Researcher: The target is a TIR domain-containing protein from an unclassified Bradyrhizobium: MAEEFEYDVAFSFCAIDEGVATQLNDFLSPRLKTFIYSERRREIAGTDGQESFSQVYGRTARLVVVLFRPEWGETPWTRVERDAIKNRSLDDGWDFTTFVPTVDRPQCRLGYRRRGCM

The starting binder is this nanobody, numbered sequentially along the chain: QVQLQESGGGLVQAGGSLRLSCAKSGRNLDILAMGWFRQAPGKEREFVAAILWQGSFTNYADSVKGRFTILRDKGMNTAYLQMNSLEPEDTAVYYCAALLYDPEKGPADIFWGQGTQVTVSS

Modeller: The structures are computer models, and every effect on binding is predicted from them rather than measured.

Researcher: What happens if the binder's CDR1 takes leucine 32 to arginine and alanine 33 to methionine?

Modeller: Computed binding goes down sharply, and no reliable pose emerges. In the starting design, the binder's Ala33 rests against the target's Phe27, while its Leu32 grazes the target's Val20, Leu24 and Val100. Methionine may crowd the ring, and arginine brings charge near a hydrophobic patch. The starting sequence remains the working design.

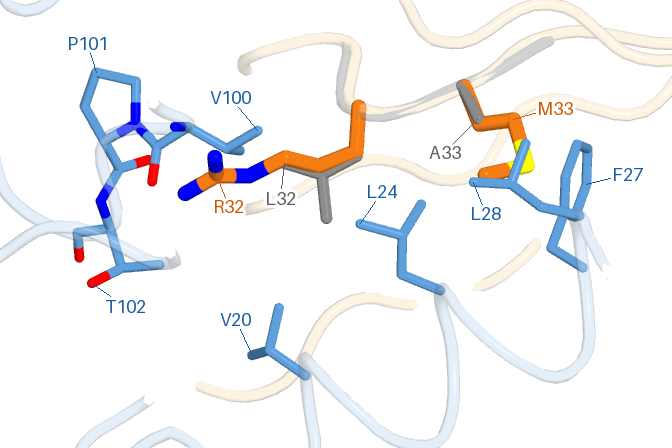
Alanine 33 to methionine and leucine 32 to arginine are overlaid on the earlier pose near the target's Leu24 and Phe27, with old side chains gray, new ones orange and target residues blue. The close-ups each come from a single predicted structure, whose polar contacts are dashed; a bond that most other predictions lack is treated as absent in the text.

Researcher: What about asparagine 59 to threonine, alanine 97 to histidine and alanine 98 to valine?

Modeller: These are predicted to weaken binding greatly, leaving the pose uncertain. Asn59, in CDR2, hydrogen-bonds to the target backbone at Leu28 and Pro30, which threonine may not reach. In CDR3, Ala97 lies against the target's Phe27 and Ala98 brushes it, so larger residues may not fit.

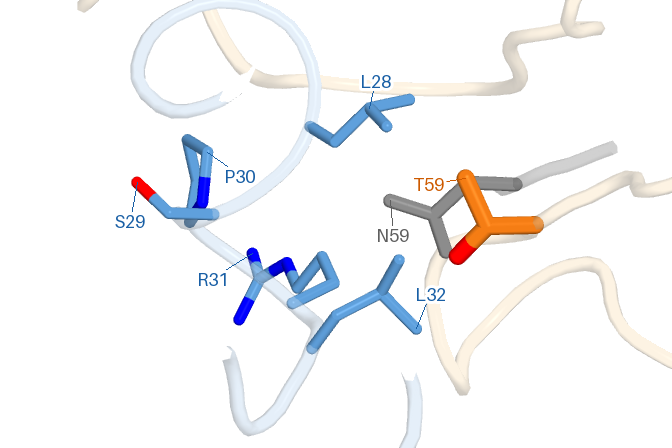
Asparagine 59 to threonine is shown beside the target loop from Leu28 to Leu32.

Researcher: And glycine 55 to asparagine, asparagine 59 to proline and proline 103 to serine?

Modeller: That candidate is expected to reduce affinity severely, with no dependable pose. Proline cannot donate hydrogen bonds as Asn59 does, and it constrains the backbone. The binder also gives up Pro103, which sits against the target's Thr102 and Val103, and enlarges Gly55 at the edge of the target's Thr98. Any of these could contribute.

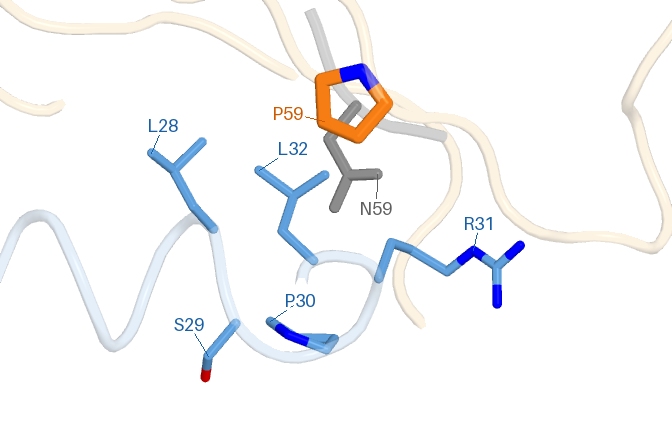
Asparagine 59 to proline appears with the target's Leu28, Pro30 and Leu32.

Researcher: How do leucine 52 to serine, alanine 97 to threonine and proline 103 to isoleucine fare?

Modeller: They are predicted to be very harmful. Leu52, in CDR2, nestles among the target's Leu24, Leu28, Val65 and Thr98, and a small polar serine would probably leave that space unfilled. Threonine also adds bulk beside the target's Phe27, and isoleucine may reshape CDR3. Without a trustworthy pose, these remain inferences.

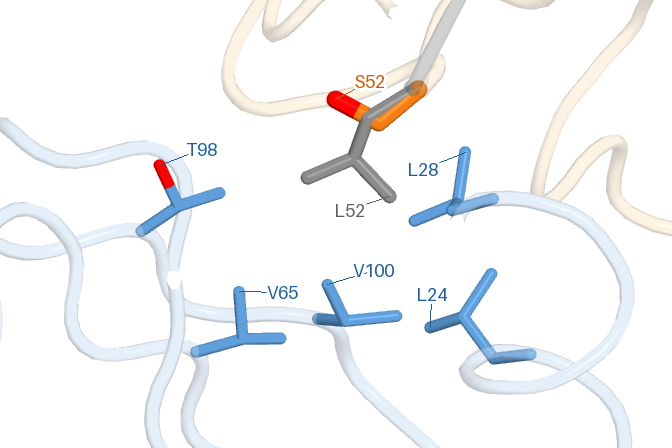
Leucine 52 to serine is overlaid on the earlier pose among the target's Leu24, Leu28, Val65 and Thr98.

Researcher: Suppose we take glutamine 54 to glutamate and leucine 99 to phenylalanine.

Modeller: Computed binding drops steeply, and the model cannot place the binder with confidence. Gln54, in CDR2, touches the target's Val100. Leu99, in CDR3, fits against Gln23, Leu24 and Phe27 on a target helix, where a rigid ring may be the wrong shape despite being hydrophobic.

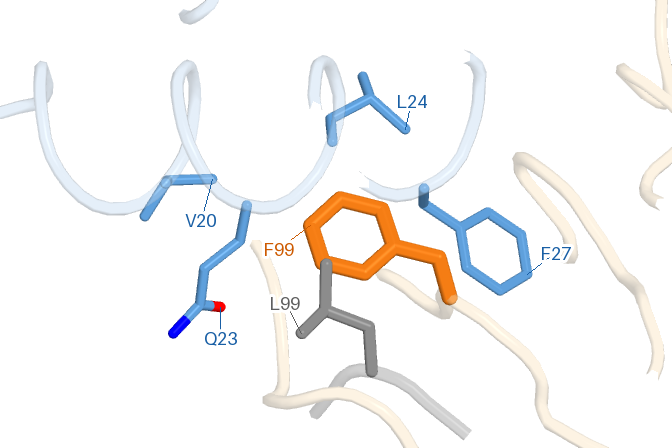
Leucine 99 to phenylalanine is drawn with the target's Val20, Gln23, Leu24 and Phe27.

Researcher: What if glutamine 54 to glutamate comes with glutamate 104 to arginine?

Modeller: This pair is expected to enhance affinity, and it becomes the working design. Glu54 keeps the contact with the target's Val100. The binder's Glu104, in CDR3, was close to the target's Asp104, and like charges repel. Arg104 makes no lasting contact, so the gain may come from relieving that repulsion. Since Glu54 is tolerated here, Phe99 is the likelier problem in the previous candidate.

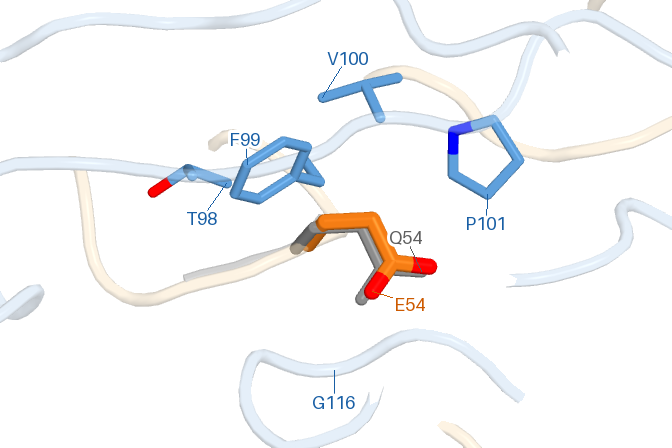
Glutamine 54 to glutamate is shown near the target's Thr98, Val100 and Pro101.

Researcher: From there, what do glycine 35 to phenylalanine and aspartate 109 to tyrosine do?

Modeller: Both together are predicted to weaken binding drastically, and no convincing pose forms. Gly35, in CDR1, only skims the target's Phe27, as Asp109 in CDR3 does the target's Gln23. A light contact need not mean spare room, and the aromatic rings may collide with the target or with the binder itself.

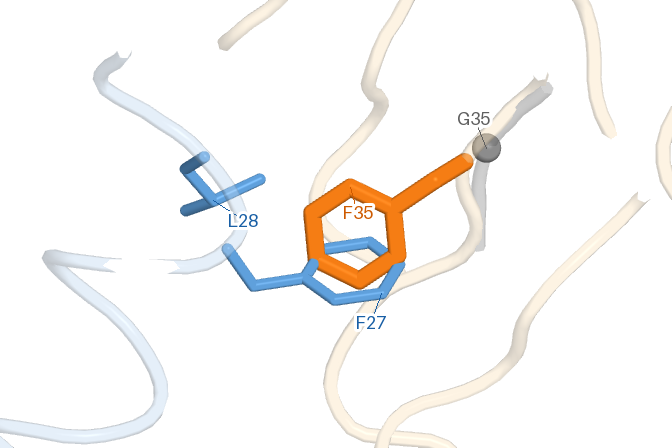
Glycine 35 to phenylalanine is overlaid on the earlier pose by the target's Phe27 and Leu28.

Researcher: And lysine 105 to serine with isoleucine 110 to glutamine, both in CDR3?

Modeller: These are predicted to be harmless, with binding about level, and are not carried forward. Neither lysine nor serine at 105 holds a contact with the target. Gln110 lies against the target's Phe27 as isoleucine did, suggesting that this side of the ring accepts a polar neighbour.

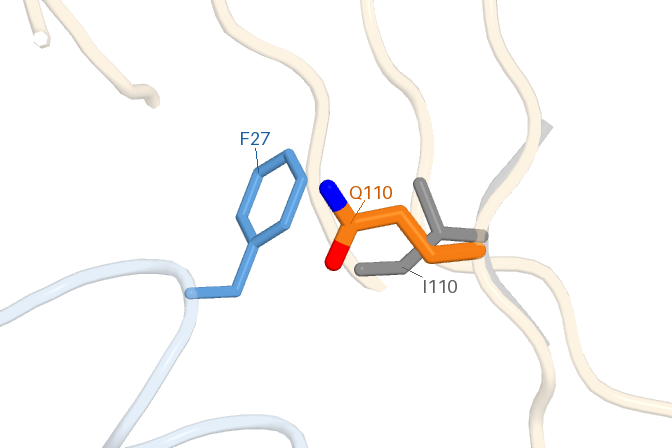
Isoleucine 110 to glutamine appears next to the target's Phe27.

Researcher: What comes of leucine 52 to phenylalanine, glycine 55 to alanine and proline 103 to valine?

Modeller: A large fall in computed binding, with no credible pose. In the working design, Leu52 is surrounded by the target's Leu24, Leu28, Thr98 and Val100, and phenylalanine may overfill the space. Losing glycine's flexibility in CDR2, or the proline against the target's Val103, could also matter.

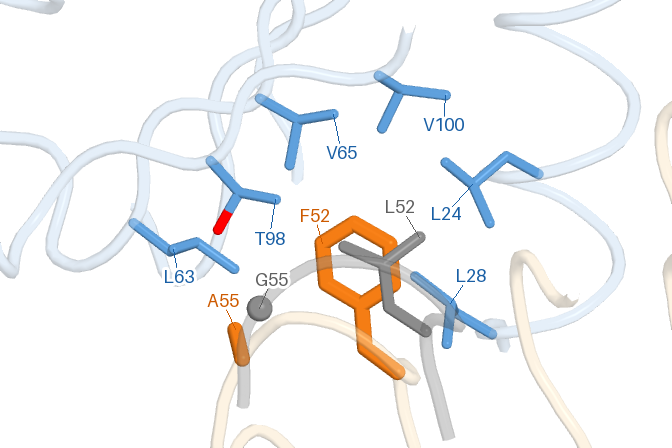
Leucine 52 to phenylalanine and glycine 55 to alanine are drawn with the target's Leu24, Leu28, Thr98 and Val100.

Researcher: How about aspartate 30 to serine, with glutamate 54 back to glutamine?

Modeller: Computed binding is essentially unchanged, so the working design keeps Asp30 and Glu54. Position 30, in CDR1, has no stable contact either way. Gln54 touches the target's Pro101 as well as Val100, without evident benefit. This hints that the earlier gain owed more to Arg104, though that change is never made alone.

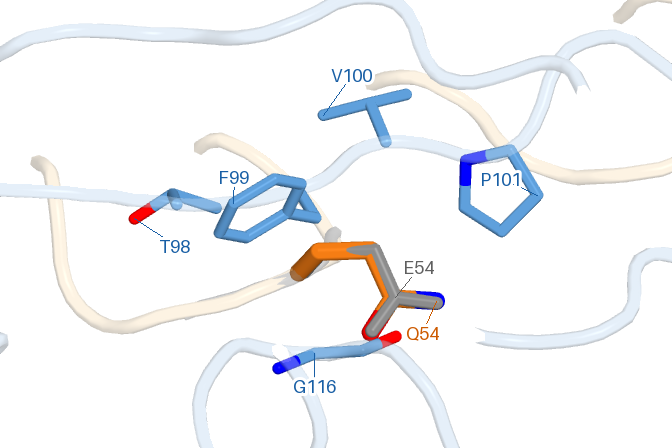
Glutamate 54 to glutamine is shown beside the target's Val100 and Pro101.

Researcher: What about glycine 55 to isoleucine, leucine 99 to isoleucine and isoleucine 110 to valine?

Modeller: Affinity is expected to fall a long way, and the pose becomes unreliable. Isoleucine branches closer to the backbone than leucine, so at 99 it may fit poorly against the target's Gln23, Leu24 and Phe27. Valine shortens another neighbour of Phe27, and Ile55 adds bulk near the target's Thr98. Their effects cannot be separated.

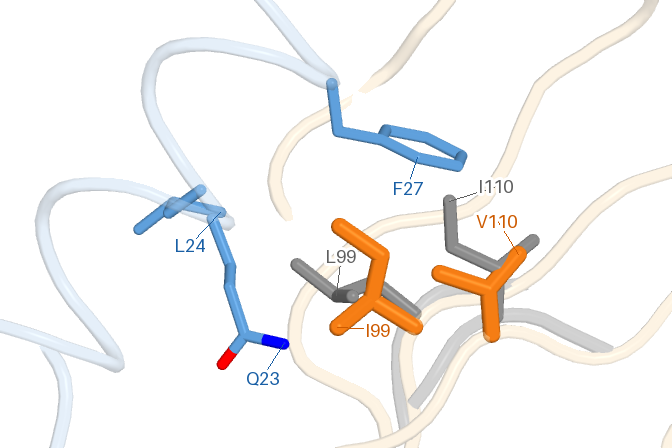
Leucine 99 to isoleucine and isoleucine 110 to valine are overlaid on the earlier pose by the target's Gln23, Leu24 and Phe27.

Researcher: And alanine 33 to valine with leucine 99 to arginine?

Modeller: The prediction is strongly harmful, with no settled pose. Ala33 now contacts both Phe27 and Leu28 of the target, and even valine may be too large there. Arginine would put a long, charged side chain where Leu99 covers a largely hydrophobic stretch of target helix.

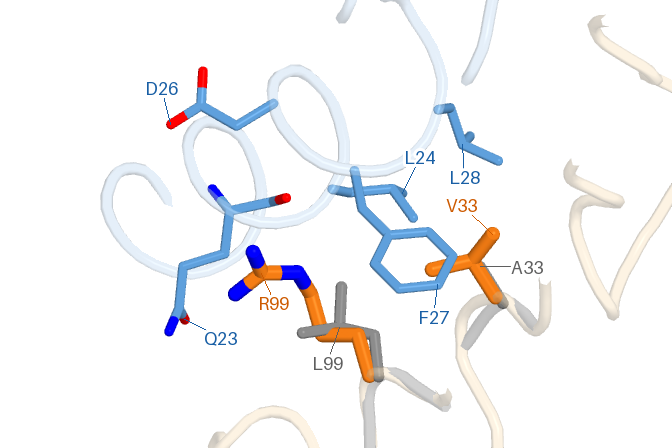
Leucine 99 to arginine and alanine 33 to valine are overlaid on the earlier pose near the target's Leu24, Asp26, Phe27 and Leu28.

Researcher: What do phenylalanine 57 to leucine and tyrosine 101 to aspartate give?

Modeller: Computed binding goes down. Phe57, in CDR2, spans the target's Val9, Leu28, Leu32 and Leu63, whereas leucine reaches only Val9 and Leu63. Tyr101, in CDR3, lies against the target's Val20 and Thr102 and hydrogen-bonds to the Thr102 backbone, and aspartate keeps none of this. The binder's Ala33 also loses touch with the target's Leu28. The rings seem to supply reach that smaller residues lack.

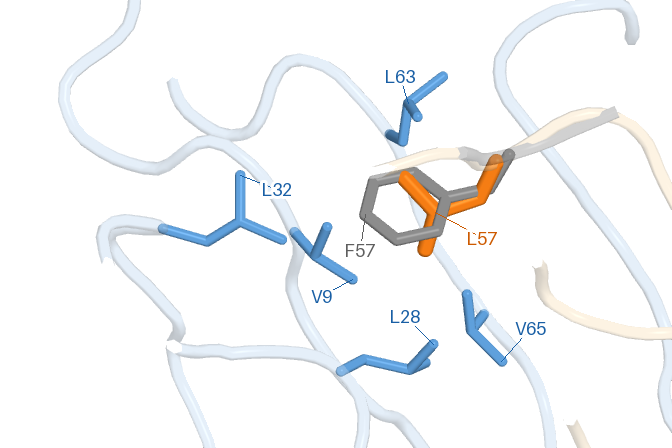
Phenylalanine 57 to leucine appears among the target's Val9, Leu28, Leu32 and Leu63.

Researcher: Suppose leucine 99 to arginine is paired with proline 103 to serine.

Modeller: That is predicted to weaken binding markedly, and the binder finds no reliable position. It gives up Leu99's fit to the target helix and Pro103's contact with the target's Val103. Arg99 has now fared badly with different partners, which casts suspicion on it without isolating it.

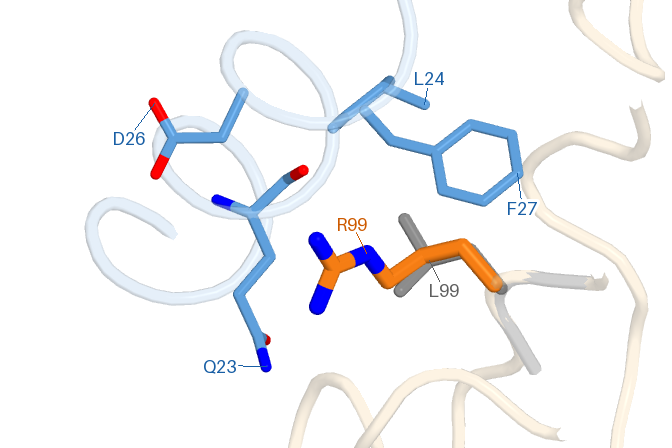
Leucine 99 to arginine is overlaid on the earlier pose beside the target's Gln23, Leu24, Asp26 and Phe27.

Researcher: How do glycine 35 to arginine, glutamate 54 to aspartate and phenylalanine 57 to tyrosine turn out?

Modeller: They are expected to reduce affinity heavily, leaving the pose in doubt. Arginine, like phenylalanine before it, may find no room at 35 near the target's Phe27. Tyrosine brings a hydroxyl to the hydrophobic target residues around Phe57, and the shorter aspartate may miss the target's Val100.

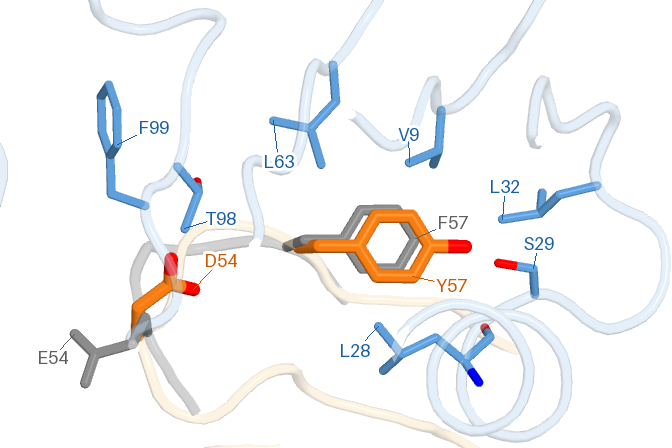
Phenylalanine 57 to tyrosine and glutamate 54 to aspartate are overlaid on the earlier pose with the target's Val9, Leu32, Leu63 and Thr98.

Researcher: What about lysine 105 to serine, proline 107 to serine and isoleucine 110 to glutamine?

Modeller: Computed binding goes up, and all three enter the working design. Gln110 still meets the target's Phe27, and Ser105 stays free of lasting contacts. Those two were neutral together, so proline 107 to serine makes the difference in this setting. The contacts don't explain why: Pro107 only brushed the target's Gln23, and serine holds no contact. Perhaps CDR3 settles more easily without that proline.

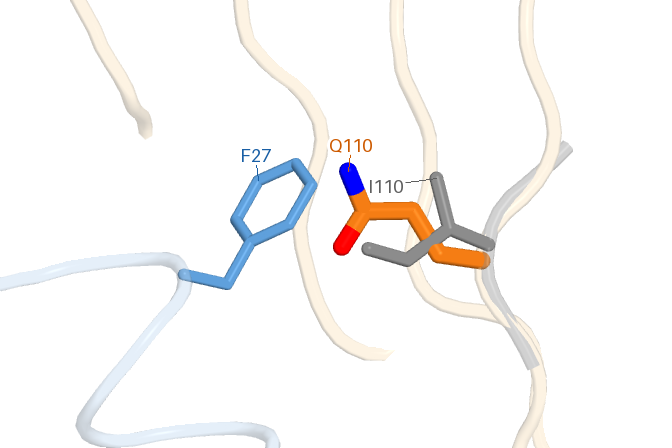
Isoleucine 110 to glutamine is drawn against the target's Phe27.

Researcher: And leucine 52 to glutamine, glycine 55 to leucine and leucine 99 to proline?

Modeller: These are predicted to be highly harmful, with no dependable pose, and are left out. Glutamine puts a polar amide where Leu52 meets the target's Leu24, Leu28 and Thr98. Proline probably cannot cover the target helix as Leu99 does, and Leu55 may strain CDR2.

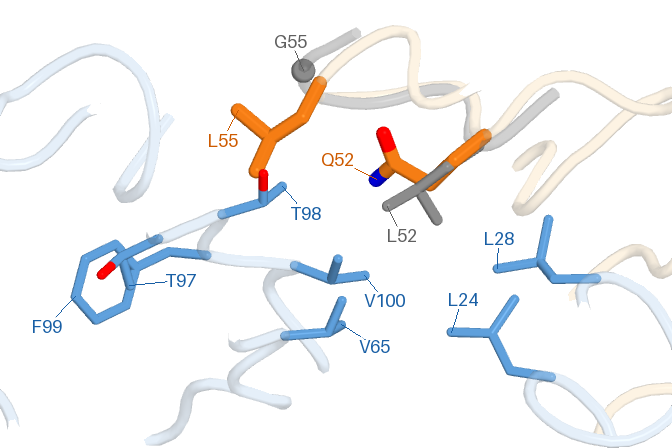
Leucine 52 to glutamine and glycine 55 to leucine are overlaid on the earlier pose near the target's Leu24, Leu28 and Thr98.

Researcher: Which design comes out best?

Modeller: The working design with Glu54, Arg104, Ser105, Ser107 and Gln110. It is predicted to bind more strongly than the start, through a confidently modelled interface: QVQLQESGGGLVQAGGSLRLSCAKSGRNLDILAMGWFRQAPGKEREFVAAILWEGSFTNYADSVKGRFTILRDKGMNTAYLQMNSLEPEDTAVYYCAALLYDPRSGSADQFWGQGTQVTVSS

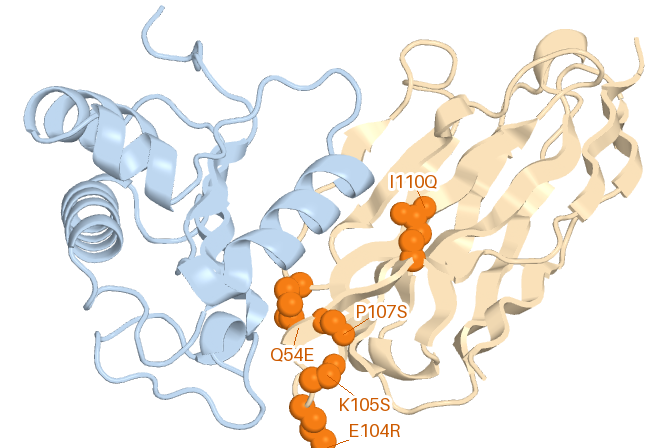
The final complex shows the target in pale blue and the binder in pale orange, with side chains that differ from the start as orange spheres.

Researcher: So what does this target want from a binder?

Modeller: The predictions favor a close hydrophobic fit around the target's Leu24, Phe27 and Leu28. On the binder, that means leucines at 52 and 99, alanines at 33, 50 and 97, and glycines at 35 and 55. Aromatic residues extend the interface, with Phe57 on the target's Val9, Leu32 and Leu63, framework Phe47 on its Pro30, and Tyr101 on its Val20 and Thr102. The binder's Asn59 and Tyr101 hydrogen-bond to target backbone, its Ala108 backbone bonds to the target's Gln23, and its Pro103 rests on the target's Val103.

The predicted gains come at the margins, in candidates that remove a negative charge near the target's Asp104 or replace the binder's Pro107 with serine. Binder positions 30, 54, 105 and 110 tolerate the polar alternatives in the neutral candidates. The predictions argue against enlarging the small residues, reshaping the two leucines or adding charge to the hydrophobic centre, although those changes always came in combination, so the cost of each is inferred.